# Antibody Fv variants against a bacterial PadR-like transcriptional regulator

Target, a PadR-like transcriptional regulator: MTTARKDTDFLNGVPELLLLRLLARQPMHGYDLVQGIRLTTGGVLAFGEGSVYPVLHRLEAEGLVAGTREAVGGRTRVVYRIRPLGRKRLAAATSRWEQVAAAVAAALNGGGHAEPELG

Starting Fv, with the heavy chain (HC) and light chain (LC) each numbered sequentially: VH: EVQLVQSGAEVKKPGSSVKVSCKASGGTSSIRNISWVRQAPGQGLEWMGVIYPNFGIKNYAQKFQGRVTITADESTSTAYMELSSLRSEDTAVYYCARSLSIAGDLDSWGQGTLVTVSS VL: NFMLTQPHSVSESPGKTVTISCTRSSGSIGDDYIQWYQQRPGSAPTTVIYENKKRPYGVPDRFSGSIDSSSNSASLTISGLKTEDEADYYCQSSDVTKFQIVFGGGTKLTVL

Here is the predicted structure of the unmutated complex.
Amino acid sequence: MTTARKDTDFLNGVPELLLLRLLARQPMHGYDLVQGIRLTTGGVLAFGEGSVYPVLHRLEAEGLVAGTREAVGGRTRVVYRIRPLGRKRLAAATSRWEQVAAAVAAALNGGGHAEPELG
Amino acid sequence: EVQLVQSGAEVKKPGSSVKVSCKASGGTSSIRNISWVRQAPGQGLEWMGVIYPNFGIKNYAQKFQGRVTITADESTSTAYMELSSLRSEDTAVYYCARSLSIAGDLDSWGQGTLVTVSS
Amino acid sequence: NFMLTQPHSVSESPGKTVTISCTRSSGSIGDDYIQWYQQRPGSAPTTVIYENKKRPYGVPDRFSGSIDSSSNSASLTISGLKTEDEADYYCQSSDVTKFQIVFGGGTKLTVL
């Protein structure tokens, strides 16, 4: 299926934002991060393991998150946690996303023809 | 290890409602990803729904949509399942169960709560 | 929405090997993890296999899980069968598109 590749191209940078946001709420293992994006966006955004894991590994290499092997409930899994630098990146990325989203919405809704408020 | 302790058995009349509690102890995320599963006498396991308290998200089996309400109280580490408009076929053992993964196995189960619906 | 189909019952003698199948009705068996639960009478289920073939700590290695793409099924295999293995066994998967948990119908294992 090519849909996941198109979503990745269109929404470059969104996977990083969402992964950091999920990890800021709680530590999670990799498969839960894949499914957590789908769950928390109401199914609107879905990225496959092939898209999510490379981003996750890059975030780890940059020191934004850390993965540790943990045994919980008789299971061993790599659990990822956000690091302080990751929280700083999340704050900056959230602010930038909000700015970009508002600008795009204004362009789509106004079409350049909305009357300025006069006051 | 997390321990899930459920409220005691109940006898209910048709048309009434039942609310079963599930208290978790151990760990800071002890009620994360709580599912409710029921089992009628001599029958198999039937999933009813899940709550993800950290995300404020619930998901119900289609069969129970409209009759089941799953809630959680983080301050008491307790999840609840309420089933309304009870019928005799709702007689079952009701289990709460935790998953460490959004789509993973149910790794810890409560002892079960027998709900009997009879006239 | 897919279904998971299991045989209603299987039986085998102590010391022998039994295999319980779990066939997925639509989509690929490999699309979603398969879990297996053991349930003894009067008790809650417990996991014997998670993520297709992994055993929780404390589950004997005579329990094994496998996936077969050609039959679109999963299997639980119990070797060296013991009388204490007599229980109901359920496979379980997830419809990740809709975040629905799906159980198989269950299989009663009798150890003769």

All structures and shifts in binding described here came from computation, not from measurement.

## HC D107E / LC Y50F

In the starting design, HC D107 in CDR-H3 only grazed target G73 and R75, while the framework residue LC Y50 lay against R75. Replacing them with glutamate and phenylalanine gave a variant far superior by the score, and it became the baseline.

HC E107 now rested against target R75, LC F50 kept its contact with that arginine, and HC S101 gained one with target D32. The longer acid probably reached the arginine more easily, and the tyrosine hydroxyl appeared dispensable, but neither change could be credited alone.

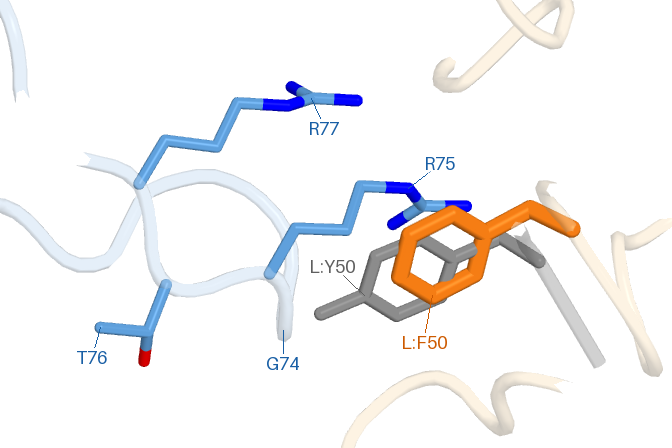
LC Y50F beside target G74, R75, T76 and R77, with the old side chain in gray, the new one in orange and the target residues in blue. These views use one predicted model apiece and draw its polar contacts as dashes; the text follows the consensus of the predictions, so the two can differ.

## HC N54L / HC E107Q

HC N54 in CDR-H2 formed a hydrogen bond to target Q26, and HC E107 contacted target R75. With leucine and glutamine in their places, the predicted effect was strongly negative, and the baseline was kept.

The complex could not be modelled with confidence. Leucine has no side-chain group for hydrogen bonding, and glutamine lacks the charge that attracts arginine, so either change or both may have been responsible.

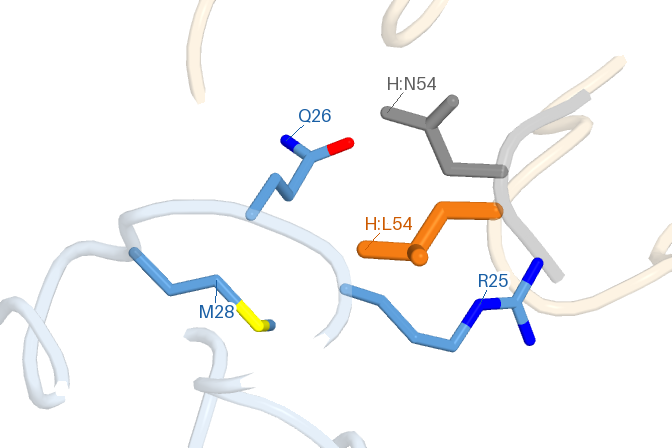
HC N54L with target R25, Q26 and M28.

## LC F50I

The ring of LC F50, which lay against target R75, was exchanged for isoleucine. This change was expected to reduce affinity greatly and was not carried forward.

No reliable binding geometry emerged. Both tyrosine and phenylalanine had contacted the arginine, which suggested that a flat aromatic face suited it better than a branched aliphatic group.

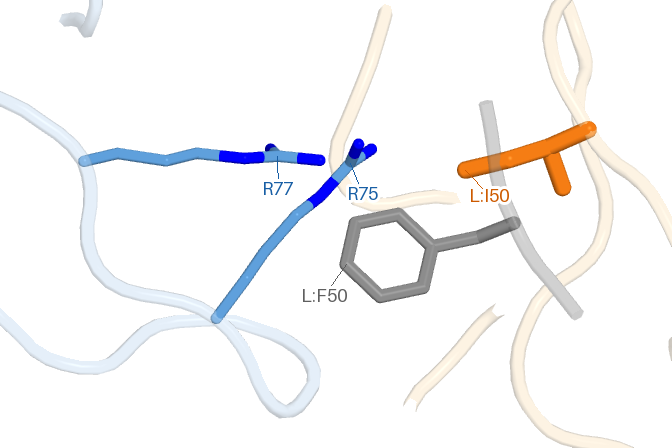
LC F50I near target R75 and R77.

## HC D105Y

Tyrosine replaced HC D105, the CDR-H3 residue that formed a salt bridge with target R75. By the score, the variant was far inferior to the baseline and was dropped.

HC Y105 made only a glancing contact with target G73. Target R75 lost the salt bridge, its hydrogen bond with LC T47 and its contact with LC P56, although it now touched LC K54. HC S101 also parted from target D32. The aspartate had probably held the arginine where the light chain could engage it.

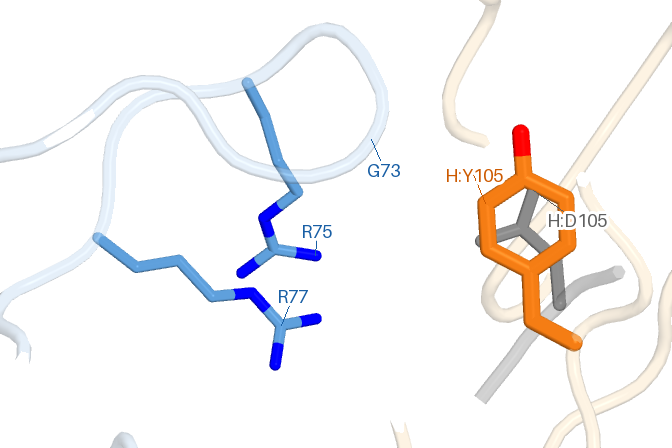
HC D105Y with target G73, R75 and R77.

## LC P56E

LC P56 in CDR-L2, another neighbor of target R75, was changed to glutamate. A large negative effect was predicted, so the proline stayed.

LC E56 did form a salt bridge with target R75, but the hydrogen bond from LC T47 to that arginine disappeared. So did the contacts of HC I57 with target T40 and of HC S101 with target D32. The new charge pair apparently could not make up for a disturbed fit, perhaps because proline had helped shape the loop.

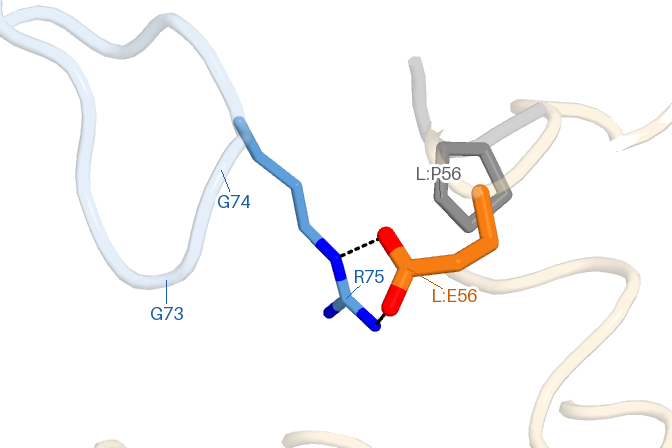
LC P56E beside target G73, G74 and R75.

## HC L100V / HC I102Y

In CDR-H3, HC L100 touched target V72, while HC I102 sat against helix residues Q35 and L39 of the target and made a backbone hydrogen bond to target D32. Substituting valine and tyrosine was expected to reduce affinity sharply, and the baseline stood.

The placement of the Fv was too uncertain to assign contacts. Valine may have fallen short of target V72, or tyrosine may have crowded the helix.

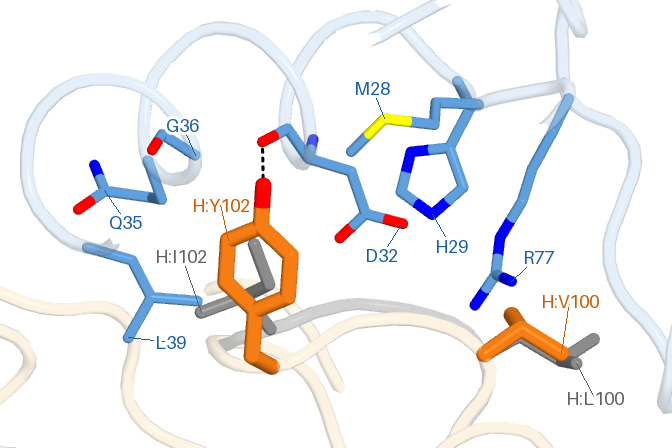
HC L100V/I102Y with target residues including H29, D32, Q35, L39 and R77.

## HC I102W / LC P56K

This variant put tryptophan at HC I102, next to target Q35 and L39, and lysine at LC P56, next to target R75. It proved far inferior by the score, and neither change was kept.

Without a trustworthy model of the complex, the cause remained open. The indole may have been too bulky for the helix surface, while the lysine removed a backbone constraint and could have brought positive charge near the arginine.

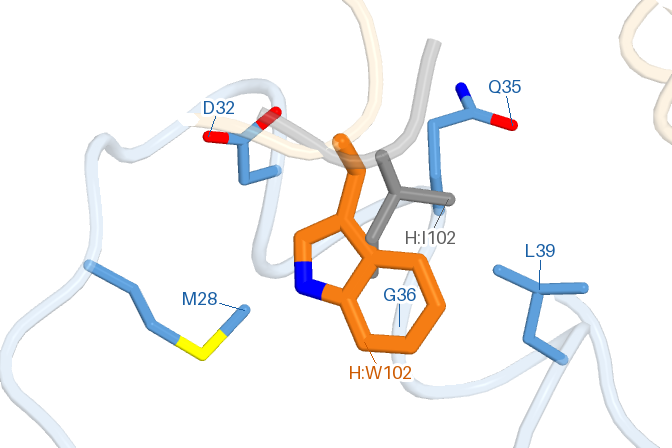
HC I102W with target M28, D32, Q35, G36 and L39.

## HC S101D

HC S101 in CDR-H3 contacted target H29 and D32. The predicted effect of aspartate here was negative, and serine was retained.

HC D101 kept both contacts and added a hydrogen bond to target H29 and a salt bridge with target R77. However, its carboxylate lay close to that of target D32, and LC T47 lost its hydrogen bond to target R75. Repulsion and the cost of stripping water from an acid may have outweighed the new bonds.

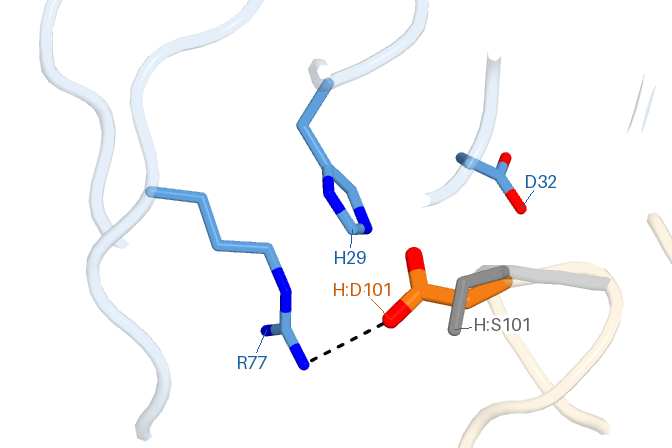
HC S101D among target H29, D32 and R77.

## LC Y33L / LC P56W

LC Y33 in CDR-L1 rested on target Y31, and LC P56 on target R75. Changing them to leucine and tryptophan gave a variant inferior by the score, leaving the baseline as it was.

LC L33 still touched target Y31, but LC W56 met target G73 instead of R75. The backbone hydrogen bond between LC Y57 and target G74 was lost, as were the LC T47 bond to R75 and the HC S101 contact with target D32. The large ring plausibly displaced CDR-L2 from the target loop, though a cost from LC Y33L could not be excluded.

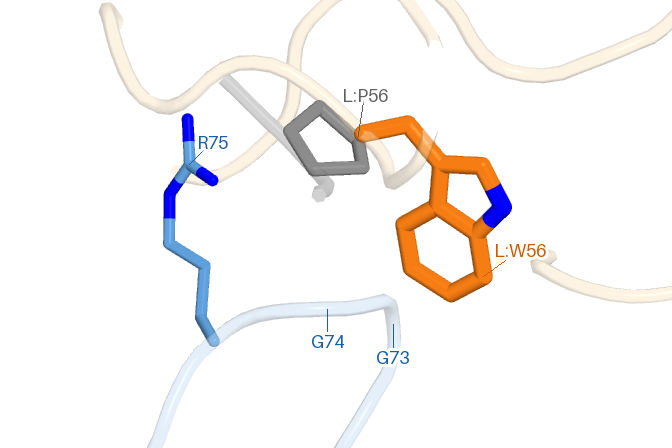
LC P56W near target G73, G74 and R75.

## HC N54S / HC I102V

Two side chains were shortened: HC N54, which hydrogen-bonded to target Q26, and HC I102, which lay against target Q35 and L39. Together the changes were expected to reduce affinity greatly, and they were set aside.

The prediction did not settle on a dependable arrangement of the partners. Serine might not have reached the glutamine, and valine offered the helix less nonpolar surface, but this variant could not separate the two effects.

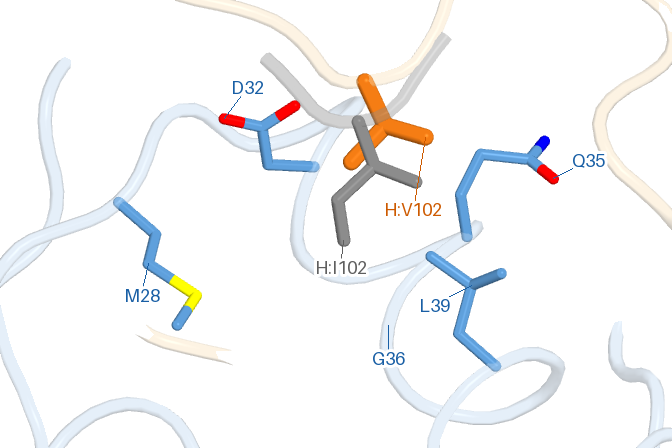
HC I102V beside target M28, D32, Q35, G36 and L39.

## LC V96K

LC V96 in CDR-L3, in contact with target Q35 and R38, was replaced by lysine. The predicted effect was positive, and this variant became the baseline.

LC K96 touched target R38 but no longer Q35, and LC T97 lost a hydrogen bond to R38. These contacts did not explain the gain, particularly with a lysine now beside an arginine.

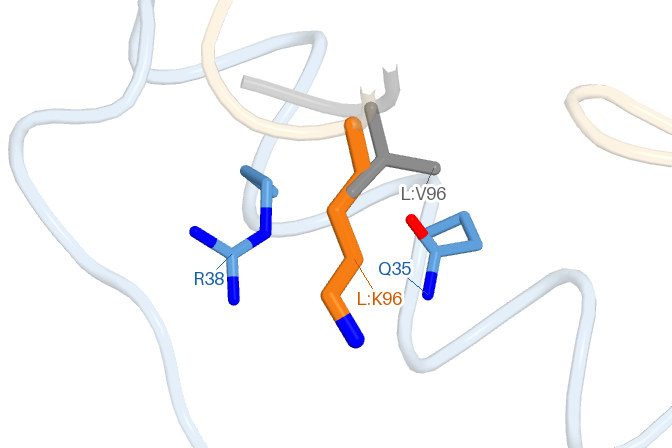
LC V96K with target Q35 and R38.

## HC I57F / HC L100R

HC I57 in CDR-H2 leaned on target L39 and T40, and HC L100 on target V72. With phenylalanine and arginine at these positions, the Fv was far inferior to the new baseline by the score, so both changes were discarded.

No convincing bound structure was obtained. The rigid ring may have fitted poorly against the helix, and a charged arginine was probably an unsuitable partner for the target's nonpolar valine.

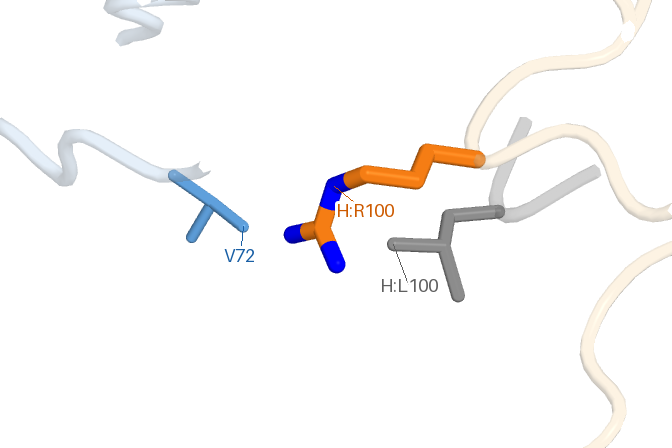
HC L100R next to target V72.

## HC I102V

Valine was introduced on its own at HC I102, which contacted target Q35 and L39 and made a backbone hydrogen bond to target D32. The predicted effect was large and negative, and isoleucine remained in the baseline.

HC V102 preserved all of those interactions. Elsewhere, HC F55 moved from target R25 and Q26 to G36 and L39, HC A103 met target Y31, and HC S101 lost target D32. Isoleucine's extra carbon may therefore have set how the heavy-chain loops sat on the helix. A need for an exact fit would also agree with the tyrosine and tryptophan variants, although each of those carried a second change.

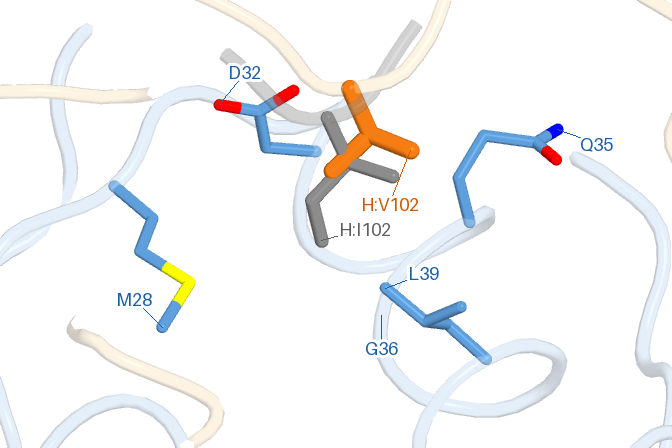
HC I102V with target M28, D32, Q35, G36 and L39.

## LC F99M

Methionine replaced LC F99, a CDR-L3 residue that covered target R38, L39 and G42. The change was expected to reduce affinity by a wide margin and was not adopted.

LC M99 touched only target L39. The slender, flexible side chain probably could not span the end of the helix as the ring had.

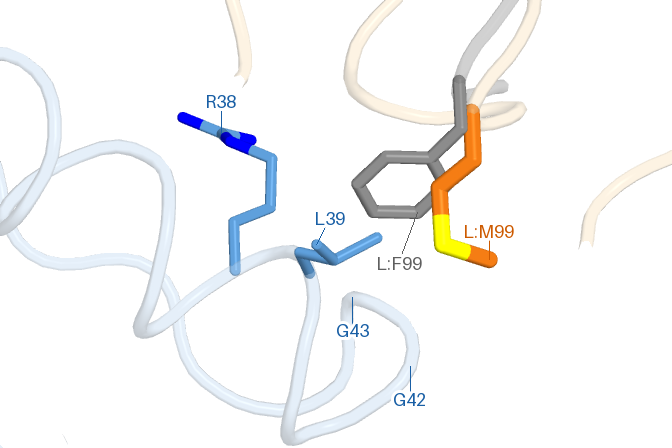
LC F99M with target R38, L39, G42 and G43.

## Overall best: HC D107E / LC Y50F / LC V96K

The best variant was far superior to the start by the score, and its interface was predicted with moderate confidence.

Its sequence: VH: EVQLVQSGAEVKKPGSSVKVSCKASGGTSSIRNISWVRQAPGQGLEWMGVIYPNFGIKNYAQKFQGRVTITADESTSTAYMELSSLRSEDTAVYYCARSLSIAGDLESWGQGTLVTVSS VL: NFMLTQPHSVSESPGKTVTISCTRSSGSIGDDYIQWYQQRPGSAPTTVIFENKKRPYGVPDRFSGSIDSSSNSASLTISGLKTEDEADYYCQSSDKTKFQIVFGGGTKLTVL

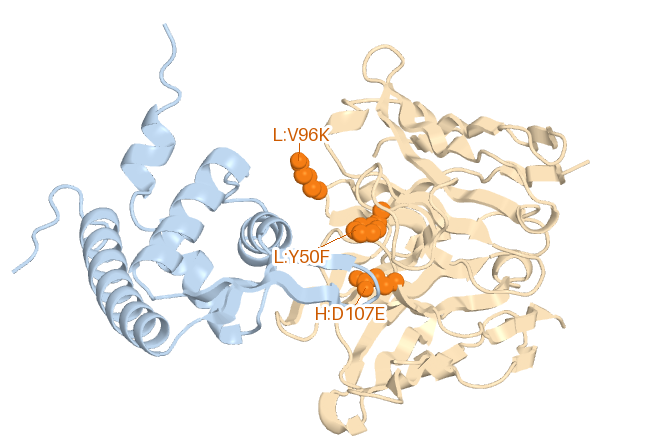
The whole final complex, with the target in pale blue, the binder in pale orange and the side chains changed by HC D107E, LC Y50F and LC V96K as orange spheres.

## What the predictions favored

Around target R75, the predictions favored an aspartate at HC 105 for the salt bridge, an aromatic ring at LC 50 and proline at LC 56. HC E107 and LC F50 were favored as a pair. The best variant also retained the hydrogen bonds from LC T47 to target R75 and from the LC Y57 backbone to target G74.

Along the target helix carrying Q35, R38 and L39, they favored closely fitting nonpolar side chains, most clearly isoleucine at HC 102 and phenylalanine at LC 99. HC Y52, F55 and I57 also lined this helix. Lysine was preferred to valine at LC 96 for reasons that remained unclear. Support for keeping HC N54, I57 and L100 and LC Y33 came only from paired changes.

The predictions argued against trimming HC I102, replacing the rings at LC 50 or 99 with aliphatic groups, and swapping the small, neutral HC S101 for an acid beside target D32. Added salt bridges at HC 101 and LC 56 both came with lower predicted affinity, so preserving the existing fit counted for more than gaining a charge pair.